Designing a nanobody against a bacterial PqqD family protein

The target is a bacterial PqqD family protein, possibly a single domain of it: MAERTQPNKICRPREDLGIERIEDDLLILDKRNQKVHQLNTTASVIWANIIAGQETDGIVREIVETFDISPEVASQDVTRIVDEFCALGLLENPAEHSNH

The starting nanobody, numbered sequentially rather than by an antibody scheme: QVQLVESGGGLVQAGDSLRLSCAASGRTVSNYQMGWFRQALGKEREFVAVINLGSGFTYYTDSVKGRFTISRDNAKNTVYLQMNSLKPEDTAVYYCARDATTDKSLSLRPEDYAYWGQGTQVTVSS

Backbone model:
């Protein structure tokens, strides 16, 4: 990576999301965009850690322990899945938070 | 170029069951969602149920959860809506809709669906 593109902190989940659990998977209800996202087991664990306020390094360690994979693979998975959450509009940038 | 044909509507009593069918025909490209919407007289079209054709995952509006079941039959290119314990508030024209997407997310918005049937009337008397 040629430059620092992300701080170590994860953007916050939107407050207007609904969460349901179906077996080991989470279902995210996005009423604003009227969409429903089904998260697989790995994405569900990552989402739960984001909700709990964990930062990227902590999430990677949790994935390493939970799935018994290398830190390099876990870091790639966490980055990819967090990017997907952002692309889906499920996370909001802390700098864009306002009273309006 | 997808054509959708609904059938199975009718006049029933509260508490009855109906099964709606939506037969799809024509060429399809990466269509992964089919849904049911309904429109009561004087109201806007609202989401009822949706299924991801690839994964089989389903989602329902709260007022029908536990009473309605969406399902599919691969051999017939058909999606069904089983409606149990019908109430007068379920009275509406029911529309089948299909979207051309590869997204794993399910959309609840009518504007995200590209293909629509003509609708079938369901009337539930008390």

All structures and effects on binding here are a model's predictions, presumably reasonable but not measured.

1. Ser105Asn + Leu108Gln + Arg109Tyr, all in CDR3, scores below the starting design, the initial running best. Originally, Ser105 hydrogen-bonds to the target's His37, Leu108 lies against its Gln34 and Val36, and Arg109 rests on its Asn33 and Gln34. The mutant cannot be placed reliably, so its contacts are unknown. Polar glutamine may suit Val36 less well than leucine does.

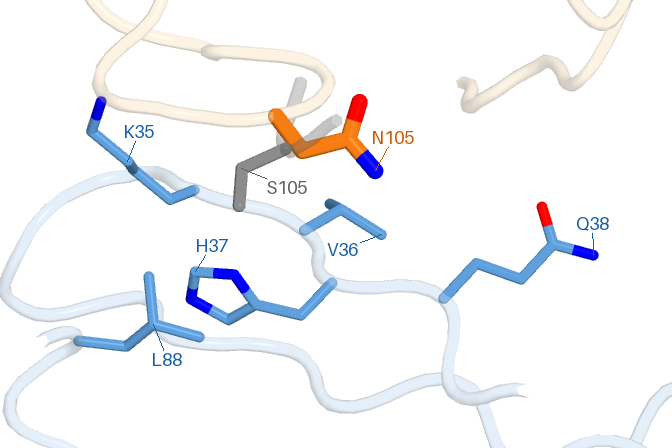
Ser105Asn overlaid on the earlier pose near the target's His37, with the old side chain gray, the new one orange and target residues blue. These views use one predicted model apiece and draw its polar contacts as dashes; the text goes by what most predictions agree on, which may be fewer bonds.

2. Leu106Asp + Ser107Glu + Arg109Ser also underperforms in silico. In the running best, Leu106 makes a backbone-to-backbone hydrogen bond with the target's Val36, and Ser107 grazes its Gln34 and Lys35. No dependable model of the mutant complex emerges. One possible cost is burying a charge beside hydrophobic Val36.

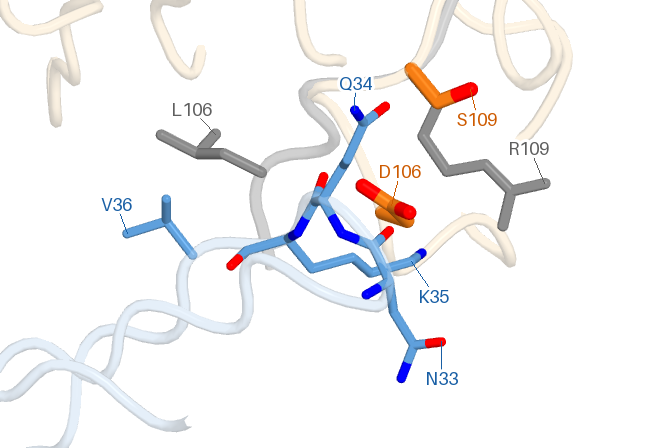
Leu106Asp and Arg109Ser overlaid on the earlier pose, beside target residues Asn33 to Val36.

3. With Phe57Tyr + Tyr59Asp + Ser105Thr, predicted affinity is lower. In CDR2, Phe57 covers the target's Ile22, Leu27, Val36 and Gln38, while Tyr59 covers its Leu29 and Val36. The mutant's position is uncertain, but replacing a ring with a small charged group probably suits this largely nonpolar patch poorly.

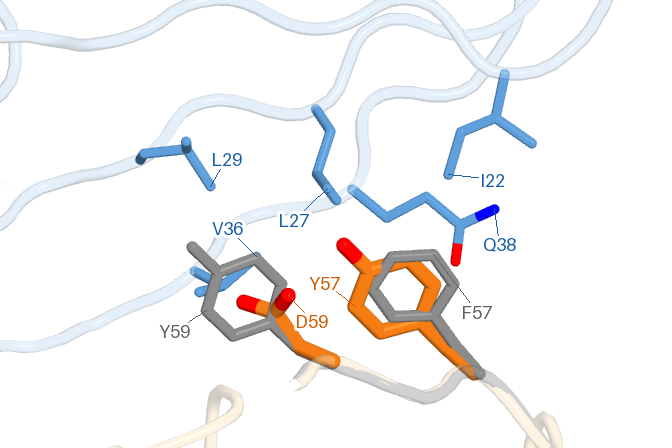
Phe57Tyr and Tyr59Asp overlaid on the earlier pose, by the target's Ile22, Leu27, Leu29 and Val36.

4. Phe57Tyr + Thr101Tyr ranks worse than the running best. One mutation adds a hydroxyl to the ring over the target's Leu27; the other puts a bulky ring at a CDR3 position with no lasting target contact. The complex is too uncertain to show which matters.

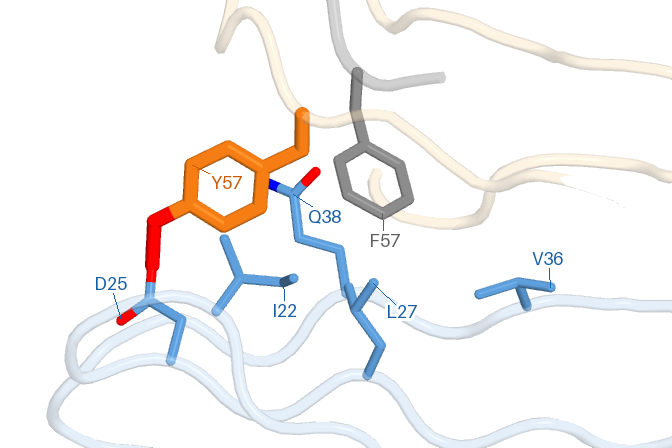
Phe57Tyr with the target's Ile22, Asp25, Leu27, Val36 and Gln38.

5. Ser105Asn + Ser107Ile + Arg109Pro scores below the running best. These positions originally meet the target between Asn33 and His37, and the mutant finds no convincing placement. Proline restricts the backbone and isoleucine adds bulk, so either could disturb how CDR3 lies, as could losing the serine that bonds to His37.

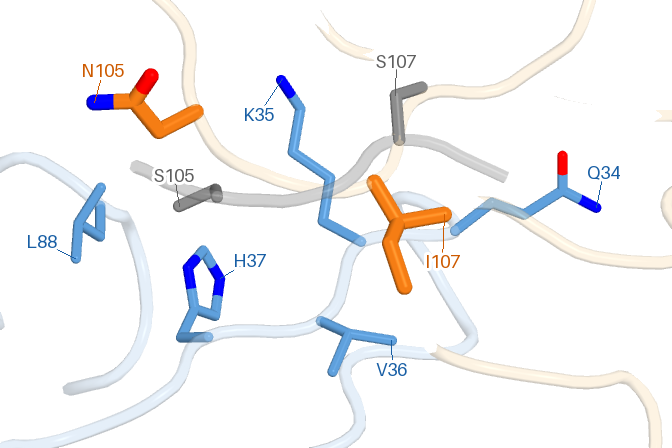
Ser105Asn and Ser107Ile overlaid on the earlier pose, along target residues Gln34 to His37.

6. Predicted affinity is lower for Ser105Pro + Asp112Ser, whose binding mode is unresolved. In the running best, CDR3's Asp112 only brushes the target's Lys35, whereas Ser105 hydrogen-bonds to its His37. Proline has neither a hydroxyl nor a backbone NH to offer, making it the likelier cause.

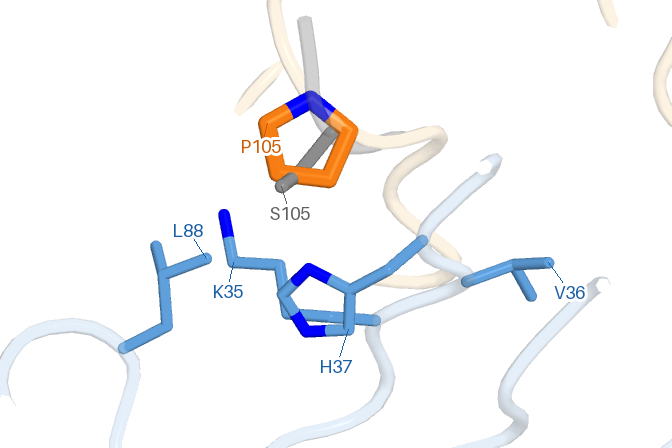
Ser105Pro near the target's Lys35, Val36, His37 and Leu88.

7. Phe57Tyr + Tyr59Trp + Asp99His outperforms the starting design in silico and becomes the running best. Tyr57 keeps contact with the target's Leu27 and Gln38, gives up Ile22 and Val36, and hydrogen-bonds to Asp25. Trp59 retains the target's Leu29 and Val36 and extends to Glu20 and Leu27. The binder's Leu106 also settles against Val36, while position 99 in CDR3 stays without steady contact. The broader indole plausibly covers the patch better, though no mutation is isolated. Phe57Tyr, present in mutants 3 and 4, is evidently tolerable in this combination.

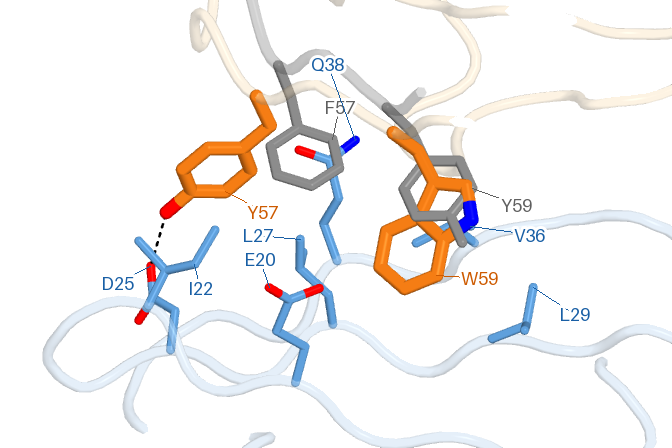
Phe57Tyr and Tyr59Trp with the target's Glu20, Asp25, Leu27, Leu29, Val36 and Gln38.

8. Thr28Ser + Asp103Glu ranks better still, and both mutations are carried forward. Position 28 in CDR1 makes no regular contact before or after. In CDR3, Glu103 preserves the aspartate's salt bridge to the target's Lys35 and also lies against that lysine. Its extra methylene may supply useful reach and contact surface.

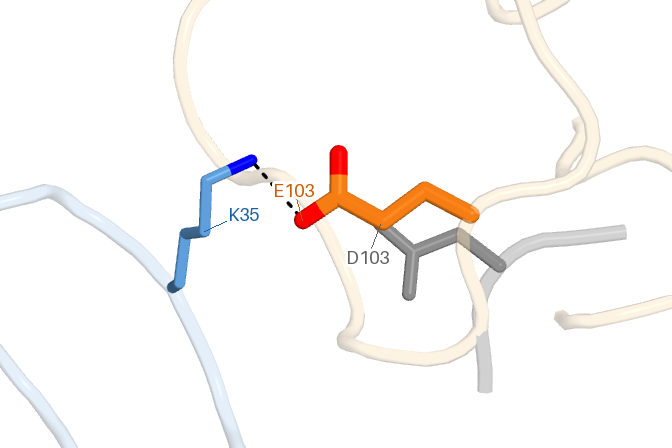
Asp103Glu beside the target's Lys35.

9. Trp59Phe + Leu106Phe + Leu108Gln scores far below the running best, with no trustworthy complex. All three original residues touch the target's Val36, and both leucines bond to the target's backbone. Shrinking one side chain, enlarging another and making the third polar may disrupt a shared hydrophobic cluster.

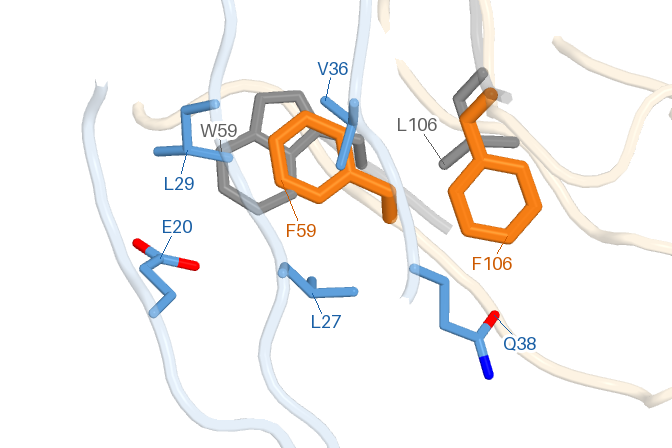
Trp59Phe and Leu106Phe with the target's Glu20, Leu27, Leu29 and Val36.

10. For Glu103Val + Lys104Ser + Arg109Tyr, predicted affinity is much lower. These CDR3 residues formerly bridge to the target's Lys35, skim its Gln38 and lean on its Gln34, respectively. The new arrangement is undetermined, but valine cannot form a salt bridge, which may account for part of the drop.

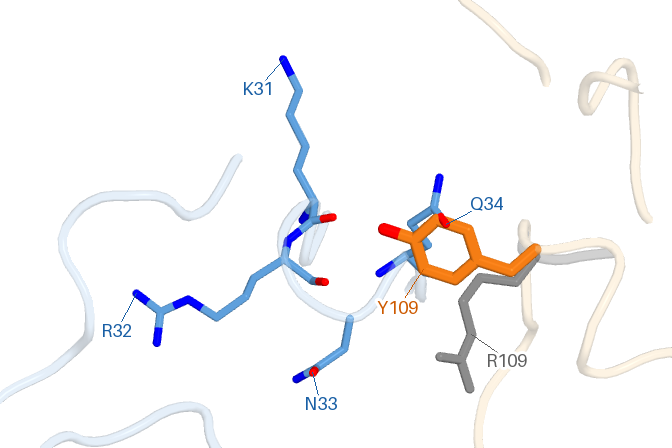
Arg109Tyr overlaid on the earlier pose, near target residues Lys31 to Gln34.

11. Val29Ile + Thr102Pro ranks about level with the running best and is not kept. Neither binder position, in CDR1 and CDR3 respectively, engages the target consistently before or after, which fits the unchanged outcome.

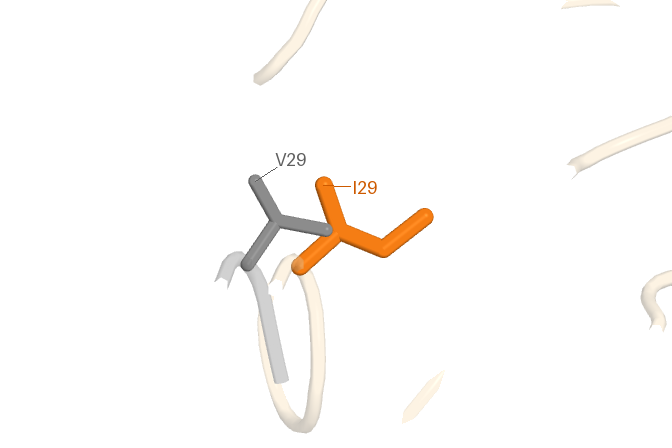
Val29Ile in the binder, with no target residue near enough to draw.

12. Trp59Tyr + His99Leu + Thr102Pro underperforms heavily in silico. Tyr59 still reaches the target's Leu29 and Val36 but loses Glu20 and Leu27, and a hydrogen bond from the binder's Ser107 to the target's Lys35 disappears. Positions 99 and 102 still lack steady contacts. Since Thr102Pro is tolerated in mutant 11, suspicion falls on the smaller ring or an indirect effect of Leu99.

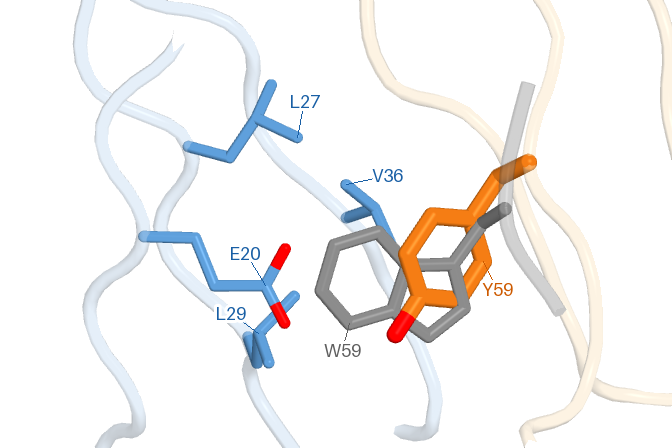
Trp59Tyr with the target's Glu20, Leu27, Leu29 and Val36.

13. Lys104Arg + Ser107Tyr + Leu108Phe ranks far worse. In the running best, Lys104 hardly meets the target's Gln38, Ser107 hydrogen-bonds to its Lys35, and Leu108 fits against its Gln34 and Val36. The model cannot settle on a placement for the mutant. Adjacent aromatic rings may be too bulky where the two backbones approach closely.

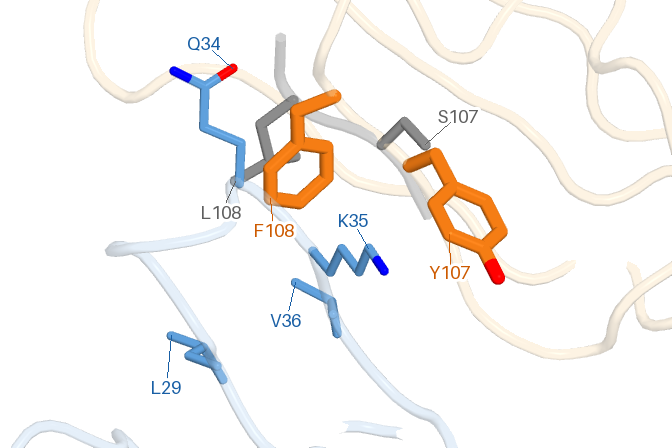
Ser107Tyr and Leu108Phe with the target's Leu29, Gln34, Lys35 and Val36.

14. Tyr57Phe + Trp59Tyr + Glu103Asp, which restores three starting residues, scores below the running best. Phe57 touches the target's Leu27, Val36 and Gln38 but cannot hydrogen-bond to Asp25, and Tyr59 keeps only Val36. Asp103 retains the salt bridge to the target's Lys35 without lying along it, and the binder's Asp112 loses a bridge to that lysine. This supports the value of the three replaced side chains as a group.

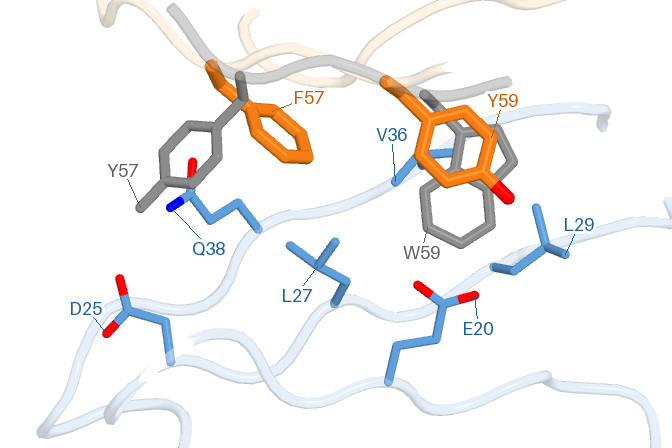
Tyr57Phe and Trp59Tyr with the target's Glu20, Asp25, Leu27, Leu29 and Val36.

15. Predicted affinity is higher with Val29Ile + Gln33Asn + Leu53Ser, which becomes the running best. None of these CDR1 and CDR2 positions contacts the target steadily, before or after, yet the interface shifts. The binder's Ser55 gains a hydrogen bond to the target's Gln38, and Tyr57 now rests on Val36 and bonds to its backbone instead of to Asp25. Leu106 loses its side-chain contact with the target's Val36, and Ser107 its bond to Lys35. The mutations may reposition CDR2 indirectly; the contacts do not reveal which is responsible.

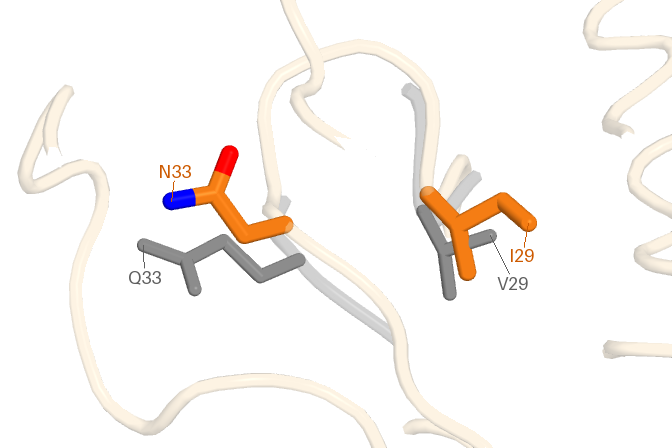
Val29Ile and Gln33Asn in the binder, with no target residue close enough to show.

16. Trp59Tyr + Ser105Arg + Leu106Ser scores far below the new running best and yields no credible complex. It reduces the ring covering the target's Leu27 and Leu29, puts a long cation where serine bonds to His37, and shortens the residue paired with Val36. CDR2 and CDR3 may both lose their fit.

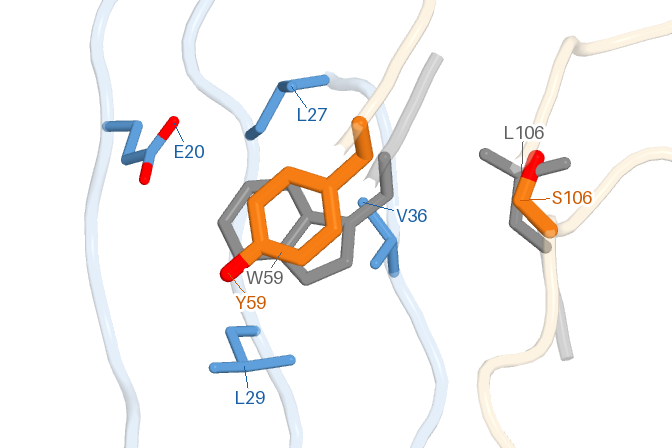
Trp59Tyr and Leu106Ser with the target's Glu20, Leu27, Leu29 and Val36.

17. Glu103Tyr + Leu106Arg ranks much worse, and its position on the target is unclear. Tyrosine removes the charge that pairs with the target's Lys35. Arginine could in principle keep the backbone bond to Val36, but brings positive charge to a nonpolar area near that lysine. Either may be costly.

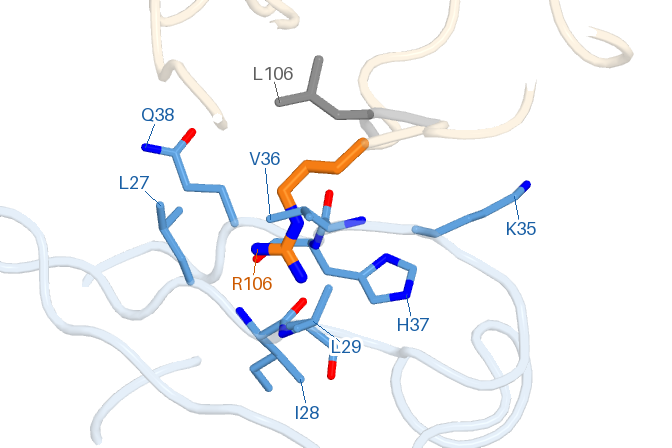
Leu106Arg overlaid on the earlier pose, near the target's Leu27, Leu29, Lys35 and Val36.

18. Ser55Asp + Trp59Tyr underperforms the running best in silico. Serine's hydrogen bond to the target's Gln38 gives way to a glancing contact, and Tyr59 again misses Glu20 and Leu27. The binder's Tyr57 no longer rests on the target's Val36, though Ser107 gains contact with Lys35. The losses in CDR2 apparently outweigh that gain.

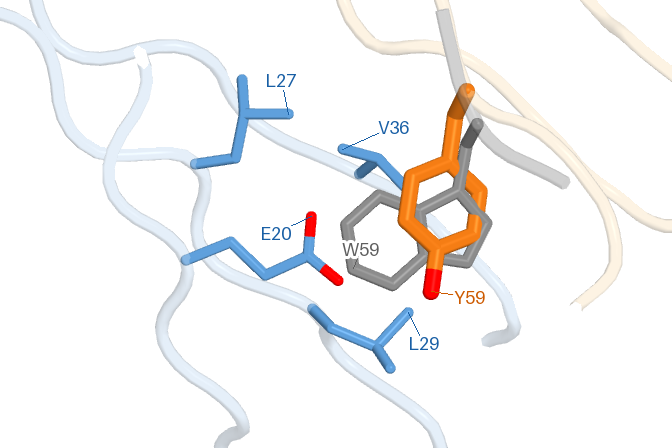
Trp59Tyr facing the target's Glu20, Leu27, Leu29 and Val36.

19. With Tyr57Asn + Thr58Lys, predicted affinity is far lower. Asn57 touches the target's Leu27 and hydrogen-bonds to Gln38, but loses both the side-chain contact and the backbone bond with Val36. Position 58 only grazes Leu27 either way. The binder's Leu106 gains contact with Val36 as Leu108 loses it. A small amide probably cannot replace the ring's coverage.

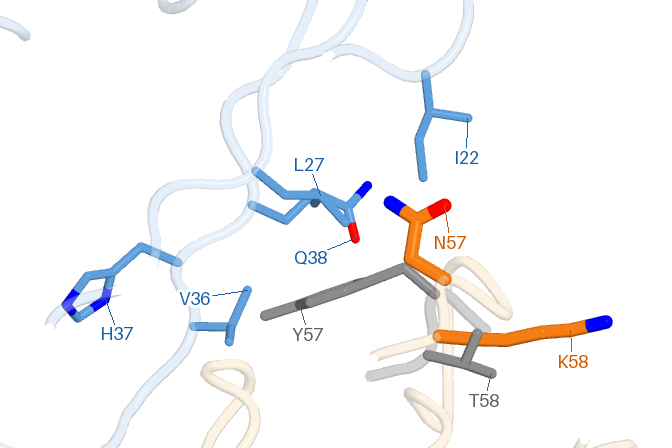
Tyr57Asn and Thr58Lys with the target's Ile22, Leu27, Val36 and Gln38.

The best design overall is mutant 15, carrying Thr28Ser + Val29Ile + Gln33Asn + Leu53Ser + Phe57Tyr + Tyr59Trp + Asp99His + Asp103Glu. It ranks far better than the starting design, and its predicted interface is moderately confident.

Its sequence is: QVQLVESGGGLVQAGDSLRLSCAASGRSISNYNMGWFRQALGKEREFVAVINSGSGYTWYTDSVKGRFTISRDNAKNTVYLQMNSLKPEDTAVYYCARHATTEKSLSLRPEDYAYWGQGTQVTVSS

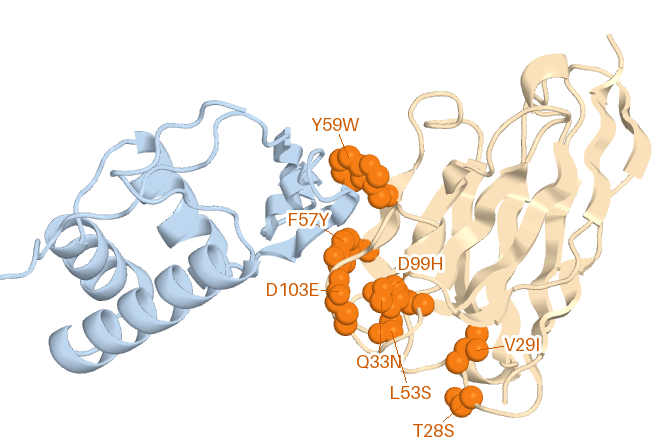
The final complex, with the target pale blue, the binder pale orange and side chains that differ from the start as orange spheres.

The predictions favor a binder that covers the target's strand residues Leu27, Leu29 and Val36 with large aromatic side chains. Tryptophan at binder position 59 reaches furthest, while tyrosine at 57 combines coverage with a hydrogen bond. In CDR3, they favor leucines at 106 and 108, whose backbones pair with the target's Val36 and Gln34 much like a neighboring strand.

Around this core, the favored partners are polar: serines at 55 and 105 for the target's Gln38 and His37, glutamate at 103 for its Lys35, and arginine at 109 against its Gln34. Framework Lys65 forms a salt bridge with the target's Glu20, though its contribution is untested. Positions without direct contact, such as 33 and 53, may help shape the loops.

The predictions disfavor smaller side chains at 59, losing the ring at 57 or the negative charge at 103, and replacing Ser105, Leu106, Leu108 or Arg109 with the residues tried. Every mutant combines mutations, so these preferences are inferences about individual positions.